Q: What is the target?

A: It is a DUF1870 domain-containing protein from Enterobacterales.

Q: Here is its sequence: MTNKELKALRQILALECSEAAEHIGQVTTRTWQRWEDGSRAVPDDVANEITDFATLRDNMTEDRFEEFRRKGERITLNFYMTVDEFEKATGKRNVVMWKITNSVAGECLSAGIANLI

And here is the starting design, a 93-residue minibinder: SSMKEKFEEIAEEVIELAIENGANEELLKEVLAVAKVVGGNVDKIWRIEVAIGELEDLRDDIRKKGMDEFADQIQEKIEEAEEALEEKKEEEQ

This is the structural model for those sequences.
């Protein structure tokens, strides 16, 4: 995985560098930034984990598009302003899942298949 | 494991050294962030390599602040971590 690919996957997941460093890399933000700027190689385990999250996001998006096709009308998706709000709704404090959920919702809004609540 | 215990001890010593050298609030926050990584997961070679890199960055920051004695103490912890890295590499060969 190249440094540009790592950065692109982080951005698609809607993660800040600090969030990706803490929850995916288990490293300082500075170390994550070195992986993204190419001064240090991206570890294979980190590449695999962020790729797994990107695959999960793709599957979630595909499921929402299938739901839209089935219903023949716009679907309603939650969009969470804070991780606390996400935790209250889902029962889990999970920053990465919070950001993936919002990222999927935003894509579906942009595609015209969803409204957000 | 003895590798996990070794890196947890290195992390604790790095924090103690920061206190002994009079680190200000900003530097102490950096030290604590580095210690969390160093004292964390070390089950794979690349994790140990990351821990060493974190200590090297910390050493460099400390030296830029003119705290040469503290930087030399961190260098000693880097050398301990580098010995542990070599042990880990030999076990996996």
């Amino acid at each position: 995985m190249t440094n540009k690919e790592l950065k692109a996957l982080r951005q698609i997941l809607a993660l800040e560098c600090s969030e990706a460093a803490e929850h995916i890399g288990q490293v300082t933000t500075r170390t994550w930034q070195r992986w993204e700027d190419g001064s240090r190689a991206v570890p294979d385990d980190v590449a695999n984990e962020i790729t797994d999250f990107a695959t999960l996001r793709d599957n979630m998006t595909e499921d929402r598009f299938e739901e839209f096709r089935r219903k023949g009308e716009r679907i309603t998706l939650n969009f969470y302003m804070t991780v606390d709000e996400f935790e209250k709704a889902t029962g889990k404090r999970n920053v990465v899942m919070w950001k993936i959920t919002n990222s999927v919702a935003g894509e579906c809004l942009s595609a015209g298949i969803a409204n957000l609540i | 494991s003895s590798m996990k215990e070794k890196f947890e001890e290195i992390a604790e010593e790095v924090i103690e050294l920061a206190i002994e050298n009079g680190a200000n609030e900003e530097l102490l926050k950096e030290v604590l962030a580095v210690a969390k990584v160093v004292g964390g997961n070390v089950d794979k070679i690349w994790r140990i390599e990351v821990a060493i890199g974190e200590l090297e960055d910390l050493r460099d920051d400390i030296r830029k602040k003119g705290m040469d004695e503290f930087a030399d103490q961190i260098q000693e912890k880097i050398e301990e971590a580098e010995e542990a890295l070599e042990e880990k590499k030999e076990e996996e060969q």

Where do they meet?

A: The site includes the target's loop from G25 to T28, a helix carrying R30, T31, R34 and W35, and a patch at P43, D45 and V46. The binder's third helix supplies most contacts, with others from its second helix and the connecting loop. All the complexes here are models, so both structures and binding outcomes are predictions rather than measurements.

Q: Each step is compared with the running best, initially the starting design. What does E87K do?

A: The predicted effect is neutral, so it is not kept. This position is on the binder's fourth helix, where neither glutamate nor lysine makes lasting contact with the target.

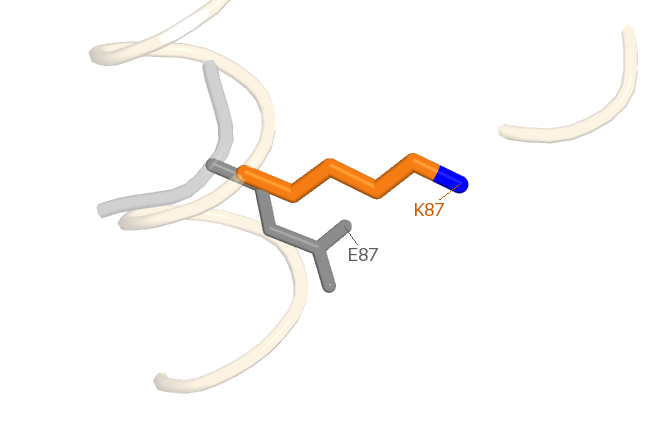
E87K is shown with the old side chain gray and the new one orange; target residues, blue in other close-ups, are too distant to appear. Dashes in these pictures mark polar contacts in a single prediction; the text counts only contacts that most of the models share.

Q: And I62L, on the third helix?

A: It performs about the same in silico, and isoleucine stays. Neither of these hydrophobic isomers steadily engages the target.

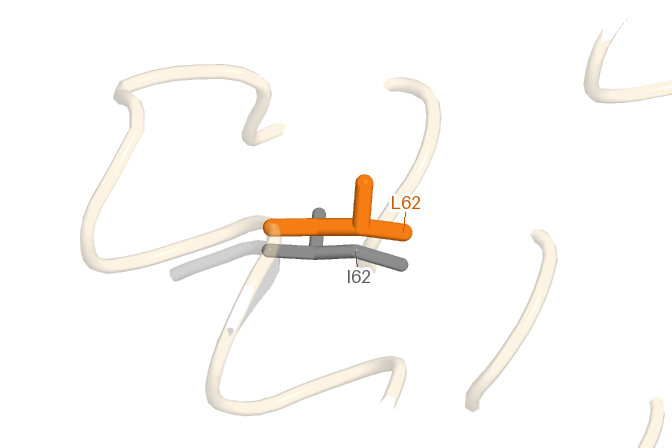
I62L is shown with no target residue near enough to draw.

Q: What about E54N, on the same helix?

A: That is expected to hurt. The binder's E54 rests against target T28 and hydrogen-bonds to its backbone, its side chain and T31. Asparagine, shorter and uncharged, keeps only the T31 bond. Binder R47 gains a bond to the backbone of target Q26, and binder V50 meets T31, but these apparently do not compensate.

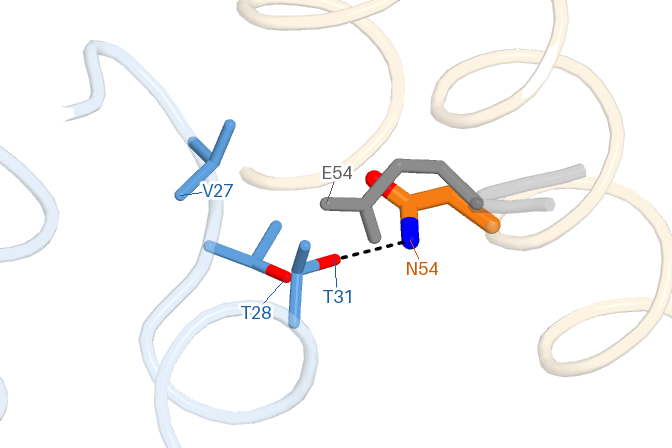
E54N is shown beside target V27, T28 and T31.

Q: How does R47I fare, earlier in that helix?

A: It underperforms by a wide margin in silico. Arginine donates a hydrogen bond to the backbone of target G25, while isoleucine finds no stable contact. Reaching that loop probably takes a long side chain with a polar tip.

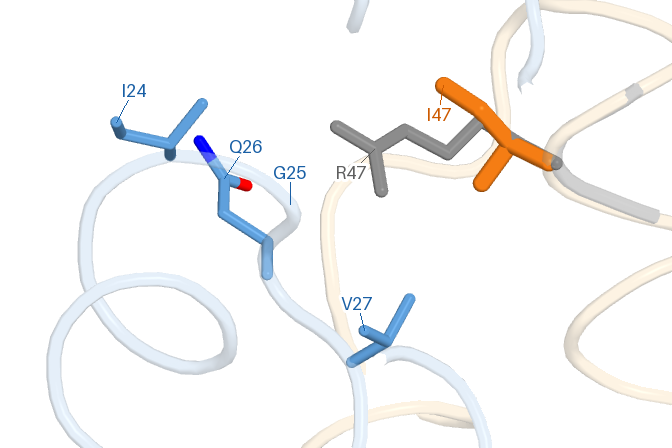
R47I appears with target I24, G25, Q26 and V27.

Q: What happens with E54L?

A: The predicted effect is strongly negative. Leucine's side chain cannot make glutamate's hydrogen bonds to target T28 and T31, which is a plausible cause. The variant has no reliable placement on the target, so its own contacts are unknown.

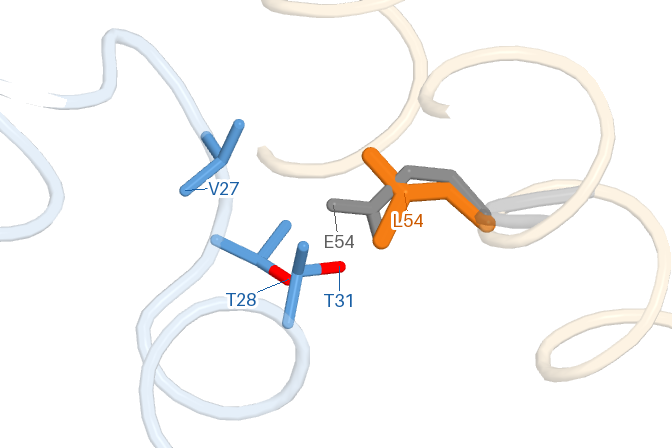
E54L is laid onto the earlier design's pose, beside target V27, T28 and T31.

Q: And D57Q, a turn further along?

A: This change is expected to hurt. Aspartate lies against target R30 and forms a salt bridge with R34. Glutamine touches both arginines and hydrogen-bonds to R34, but it has no charge. A neutral hydrogen bond seems a poor substitute for an ion pair on this basic patch.

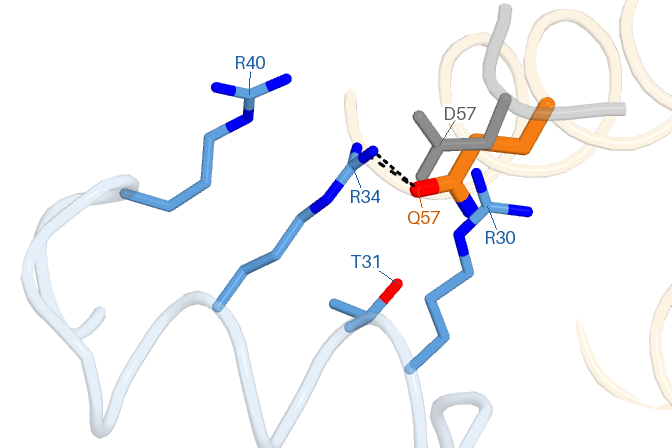
D57Q is shown among target R30, T31, R34 and R40.

Q: What does E54R give?

A: It greatly underperforms in silico. Where glutamate bonds to target T28 and T31, arginine yields no trustworthy arrangement to inspect. Its bulk and positive charge may both be unwelcome on this arginine-rich face. The starting design remains the running best.

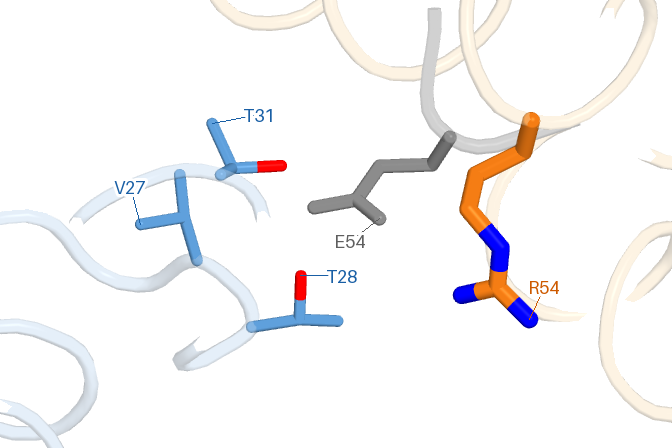
E54R appears with target V27, T28 and T31.

Q: What about V37Y, on the second helix?

A: The predicted effect is positive, and this becomes the running best. Valine touches only target V27, whereas tyrosine's broad ring spreads across Q26, V27 and T28. Binder R47 also gains a hydrogen bond to the Q26 backbone, while binder E30 loses its salt bridge to target R30. Fuller coverage of the loop may outweigh that loss.

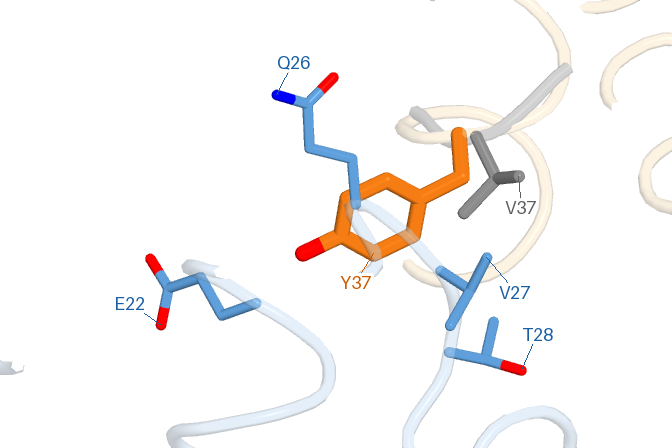
V37Y is shown with target E22, Q26, V27 and T28.

Q: From that design, how does Y37L do?

A: It is expected to hurt badly. Leucine reaches only target V27, giving up Q26 and T28, and binder E54 loses its bond to the T28 backbone. Those losses seem to matter more than the gains: binder E30 pairs with target R30, binder R47 adds a bond to Q26, and binder V50 touches T31.

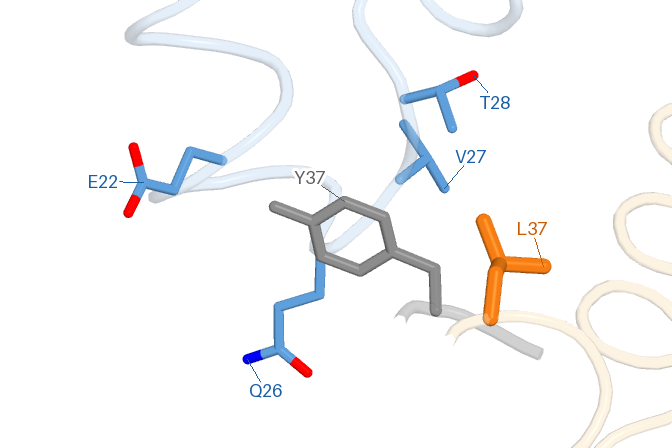
Y37L appears beside target E22, Q26, V27 and T28.

Q: And Y37I?

A: The predicted effect is again very negative, so tyrosine stays. Isoleucine keeps target V27 and T28 but misses Q26. Binder V50 picks up V27, while binder D57 loses a salt bridge it makes with target R40 in the running best. A branched side chain may fit this loop differently from a flat ring.

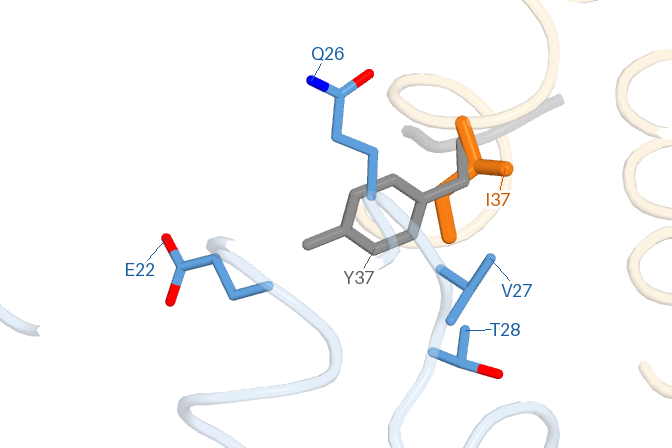
Y37I is drawn with target E22, Q26, V27 and T28.

Q: What does E30D do, also on the second helix?

A: It makes little predicted difference and is not carried forward. The binder's E30 only grazes target R30 by now, and the shorter aspartate has no lasting contact, so there seems little to lose.

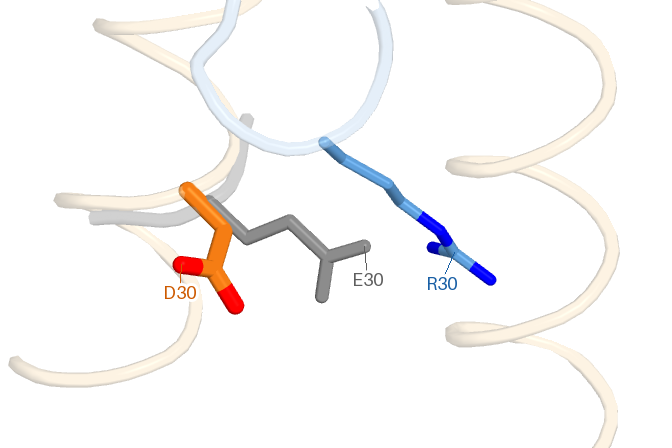
E30D is shown with target R30.

Q: How about E54K?

A: It underperforms severely in silico. The complex is too uncertain to say what replaces glutamate's bonds to target T28 and T31. Taken with arginine, lysine suggests that positive charge is unsuitable here.

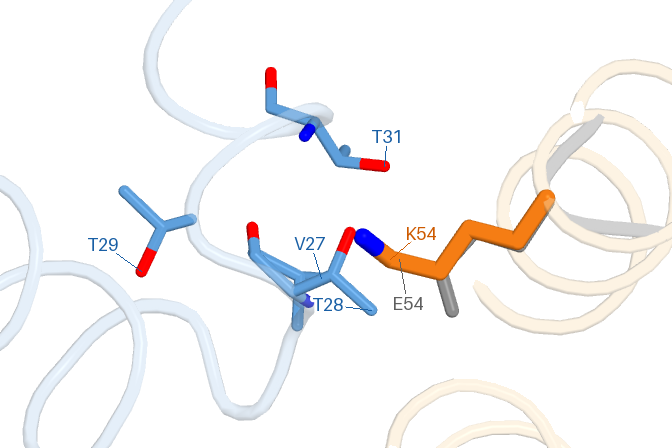
E54K is laid onto the earlier design's pose, near target V27, T28, T29 and T31.

Q: And E54D?

A: It comes out roughly level in silico, and glutamate stays. Aspartate loses target T28 and keeps only the T31 hydrogen bond, while binder E30 pairs with target R30 and binder V50 meets T31. Asparagine keeps the same bond yet fares worse, which suggests that negative charge matters more here than the full set of hydrogen bonds.

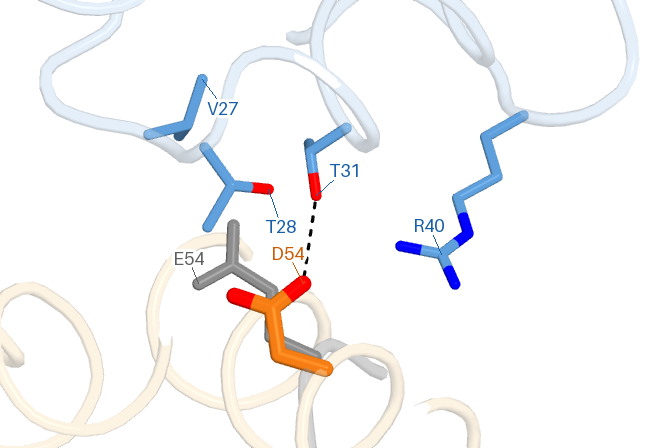
E54D appears with target V27, T28, T31 and R40.

Q: What happens with D61R, further along the third helix?

A: A large negative effect is predicted. Aspartate forms a salt bridge with target R30; arginine instead lies against it, bringing two positive charges together. Binder D57 also loses its packing against R30. Trading attraction for repulsion is the likely cause.

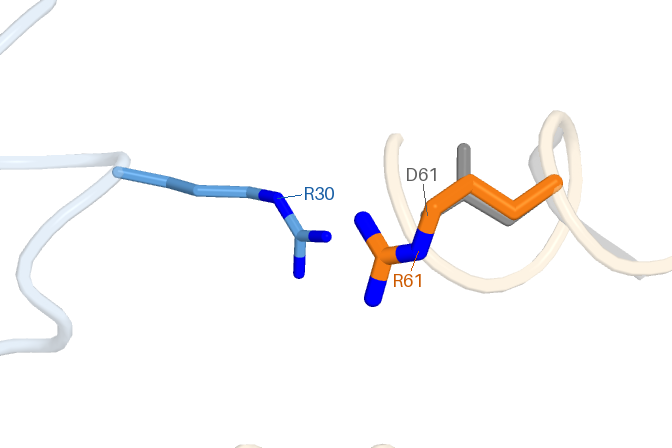
D61R is shown beside target R30.

Q: And K44I, in the binder's connecting loop?

A: That is expected to hurt a great deal. Lysine lies along target D45 and forms a salt bridge with it, whereas isoleucine only brushes it. The bridge from binder D57 to target R40 disappears too. This acidic spot appears to favor a positive partner.

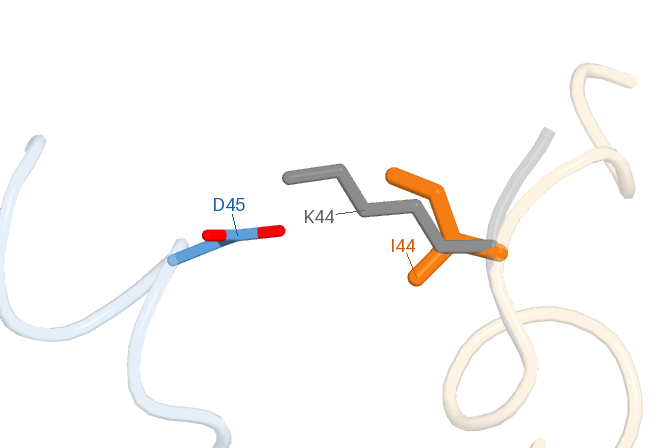
K44I is shown beside target D45.

Q: What does G53E do, in the third helix?

A: It outperforms the running best in silico and takes its place. Glycine, lacking a side chain, scarcely reaches target R40. Glutamate lies against R40 and forms salt bridges with both R34 and R40. Binder D57 gives up its own bridge to R40, and binder V50 settles against target T31. The gain plausibly comes from giving the arginine cluster another acidic partner.

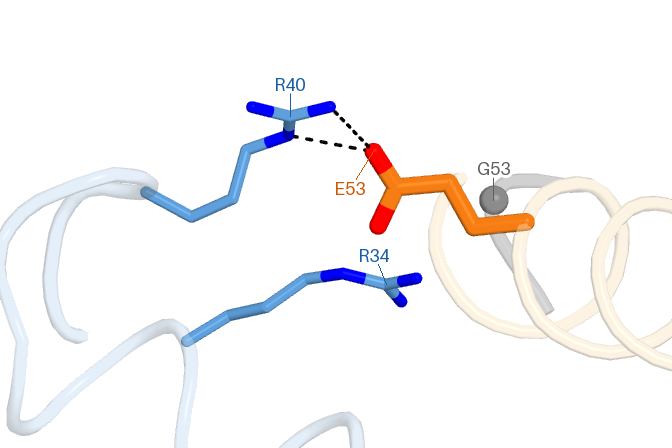
G53E appears with target R34 and R40.

Q: With Y37 and E53 in place, how does D57A fare?

A: The predicted effect is sharply negative. In this design, binder D57 forms salt bridges with target R30 and R34. Alanine still touches R30 but loses both bridges, and binder E54 loses its bond to the target's T28 backbone. Binder E30 regains its pairing with R30, apparently to little avail. As with glutamine, removing the charge seems costly.

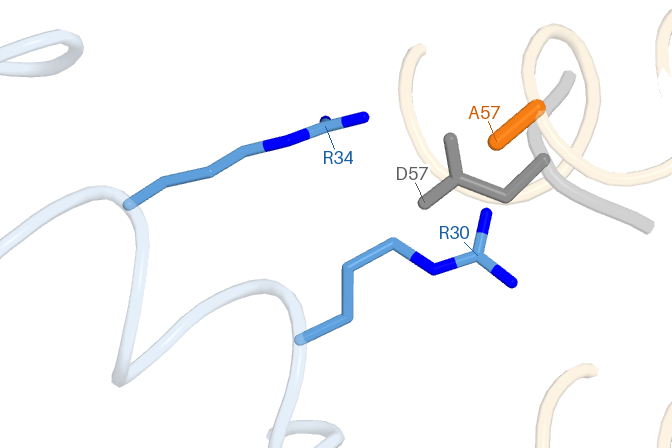
D57A is drawn with target R30 and R34.

Q: What about V50A, on the same helix?

A: It underperforms heavily in silico. Valine sits against target T31, and the smaller alanine has no steady contact. The size of the loss is surprising for so modest a contact; perhaps valine fills space that alanine leaves open.

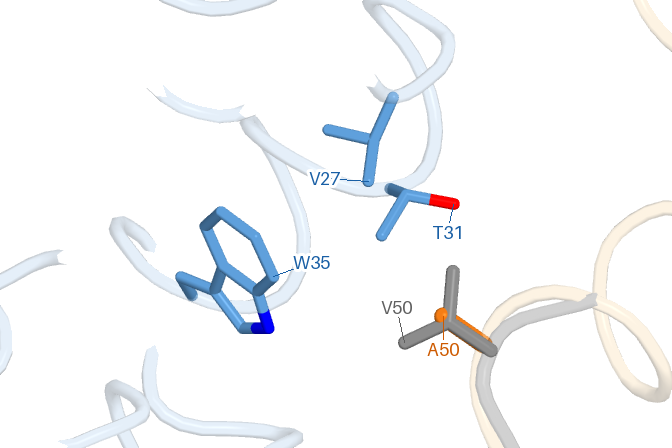
V50A is shown with target V27, T31 and W35.

Q: And Y37V, restoring the original residue?

A: The prediction is essentially unchanged, so tyrosine is retained. Valine again touches only target V27, losing Q26 and T28. Binder R47 loses its bond to the Q26 backbone, and binder E53 shifts its packing from target R40 to R34. Tyrosine's advantage may depend on context and fade once E53 is present. Loop coverage alone does not explain why valine is tolerated here while leucine and isoleucine fare so poorly before G53E.

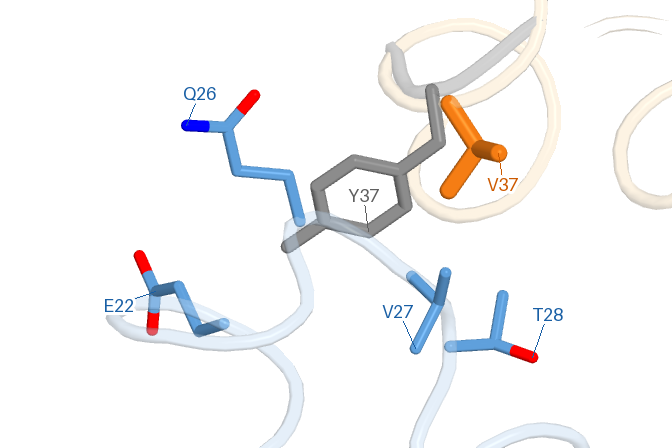
Y37V appears beside target E22, Q26, V27 and T28.

Q: Which design is best overall?

A: The one carrying V37Y and G53E. It outperforms the start in silico, and its interface is predicted with confidence.

Its sequence is: SSMKEKFEEIAEEVIELAIENGANEELLKEVLAVAKYVGGNVDKIWRIEVAIEELEDLRDDIRKKGMDEFADQIQEKIEEAEEALEEKKEEEQ

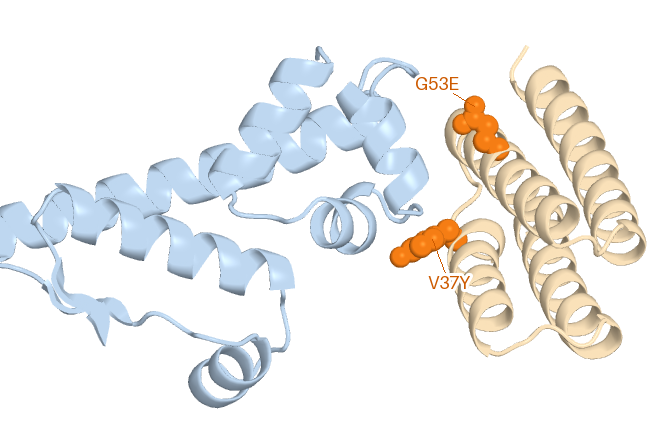
The final complex is shown with the target pale blue, the binder pale orange and the side chains changed by V37Y and G53E as orange spheres.

Q: So what does this target want from a binder?

A: The predictions favor an acidic face on the third helix, with binder E53, D57 and D61 meeting the target's cluster of R30, R34 and R40. They also favor an acid at binder position 54, either glutamate or aspartate, near target T31.

Around that face, they favor binder R47 bonding to the backbone of target G25 and Q26, binder K44 pairing with target D45, and binder V50 fitting against T31. At binder position 37, tyrosine covers the target's loop, though valine does about as well alongside E53. In the model, binder W46 nestles against target W35, P43, D45 and V46, and binder K36 pairs with target E22, but no step tests either.

The predictions argue against neutral or positive replacements at binder position 54, removing the charge at 57 or reversing it at 61. They also disfavor isoleucine in place of K44 or R47, shrinking V50 to alanine, and leucine or isoleucine at 37.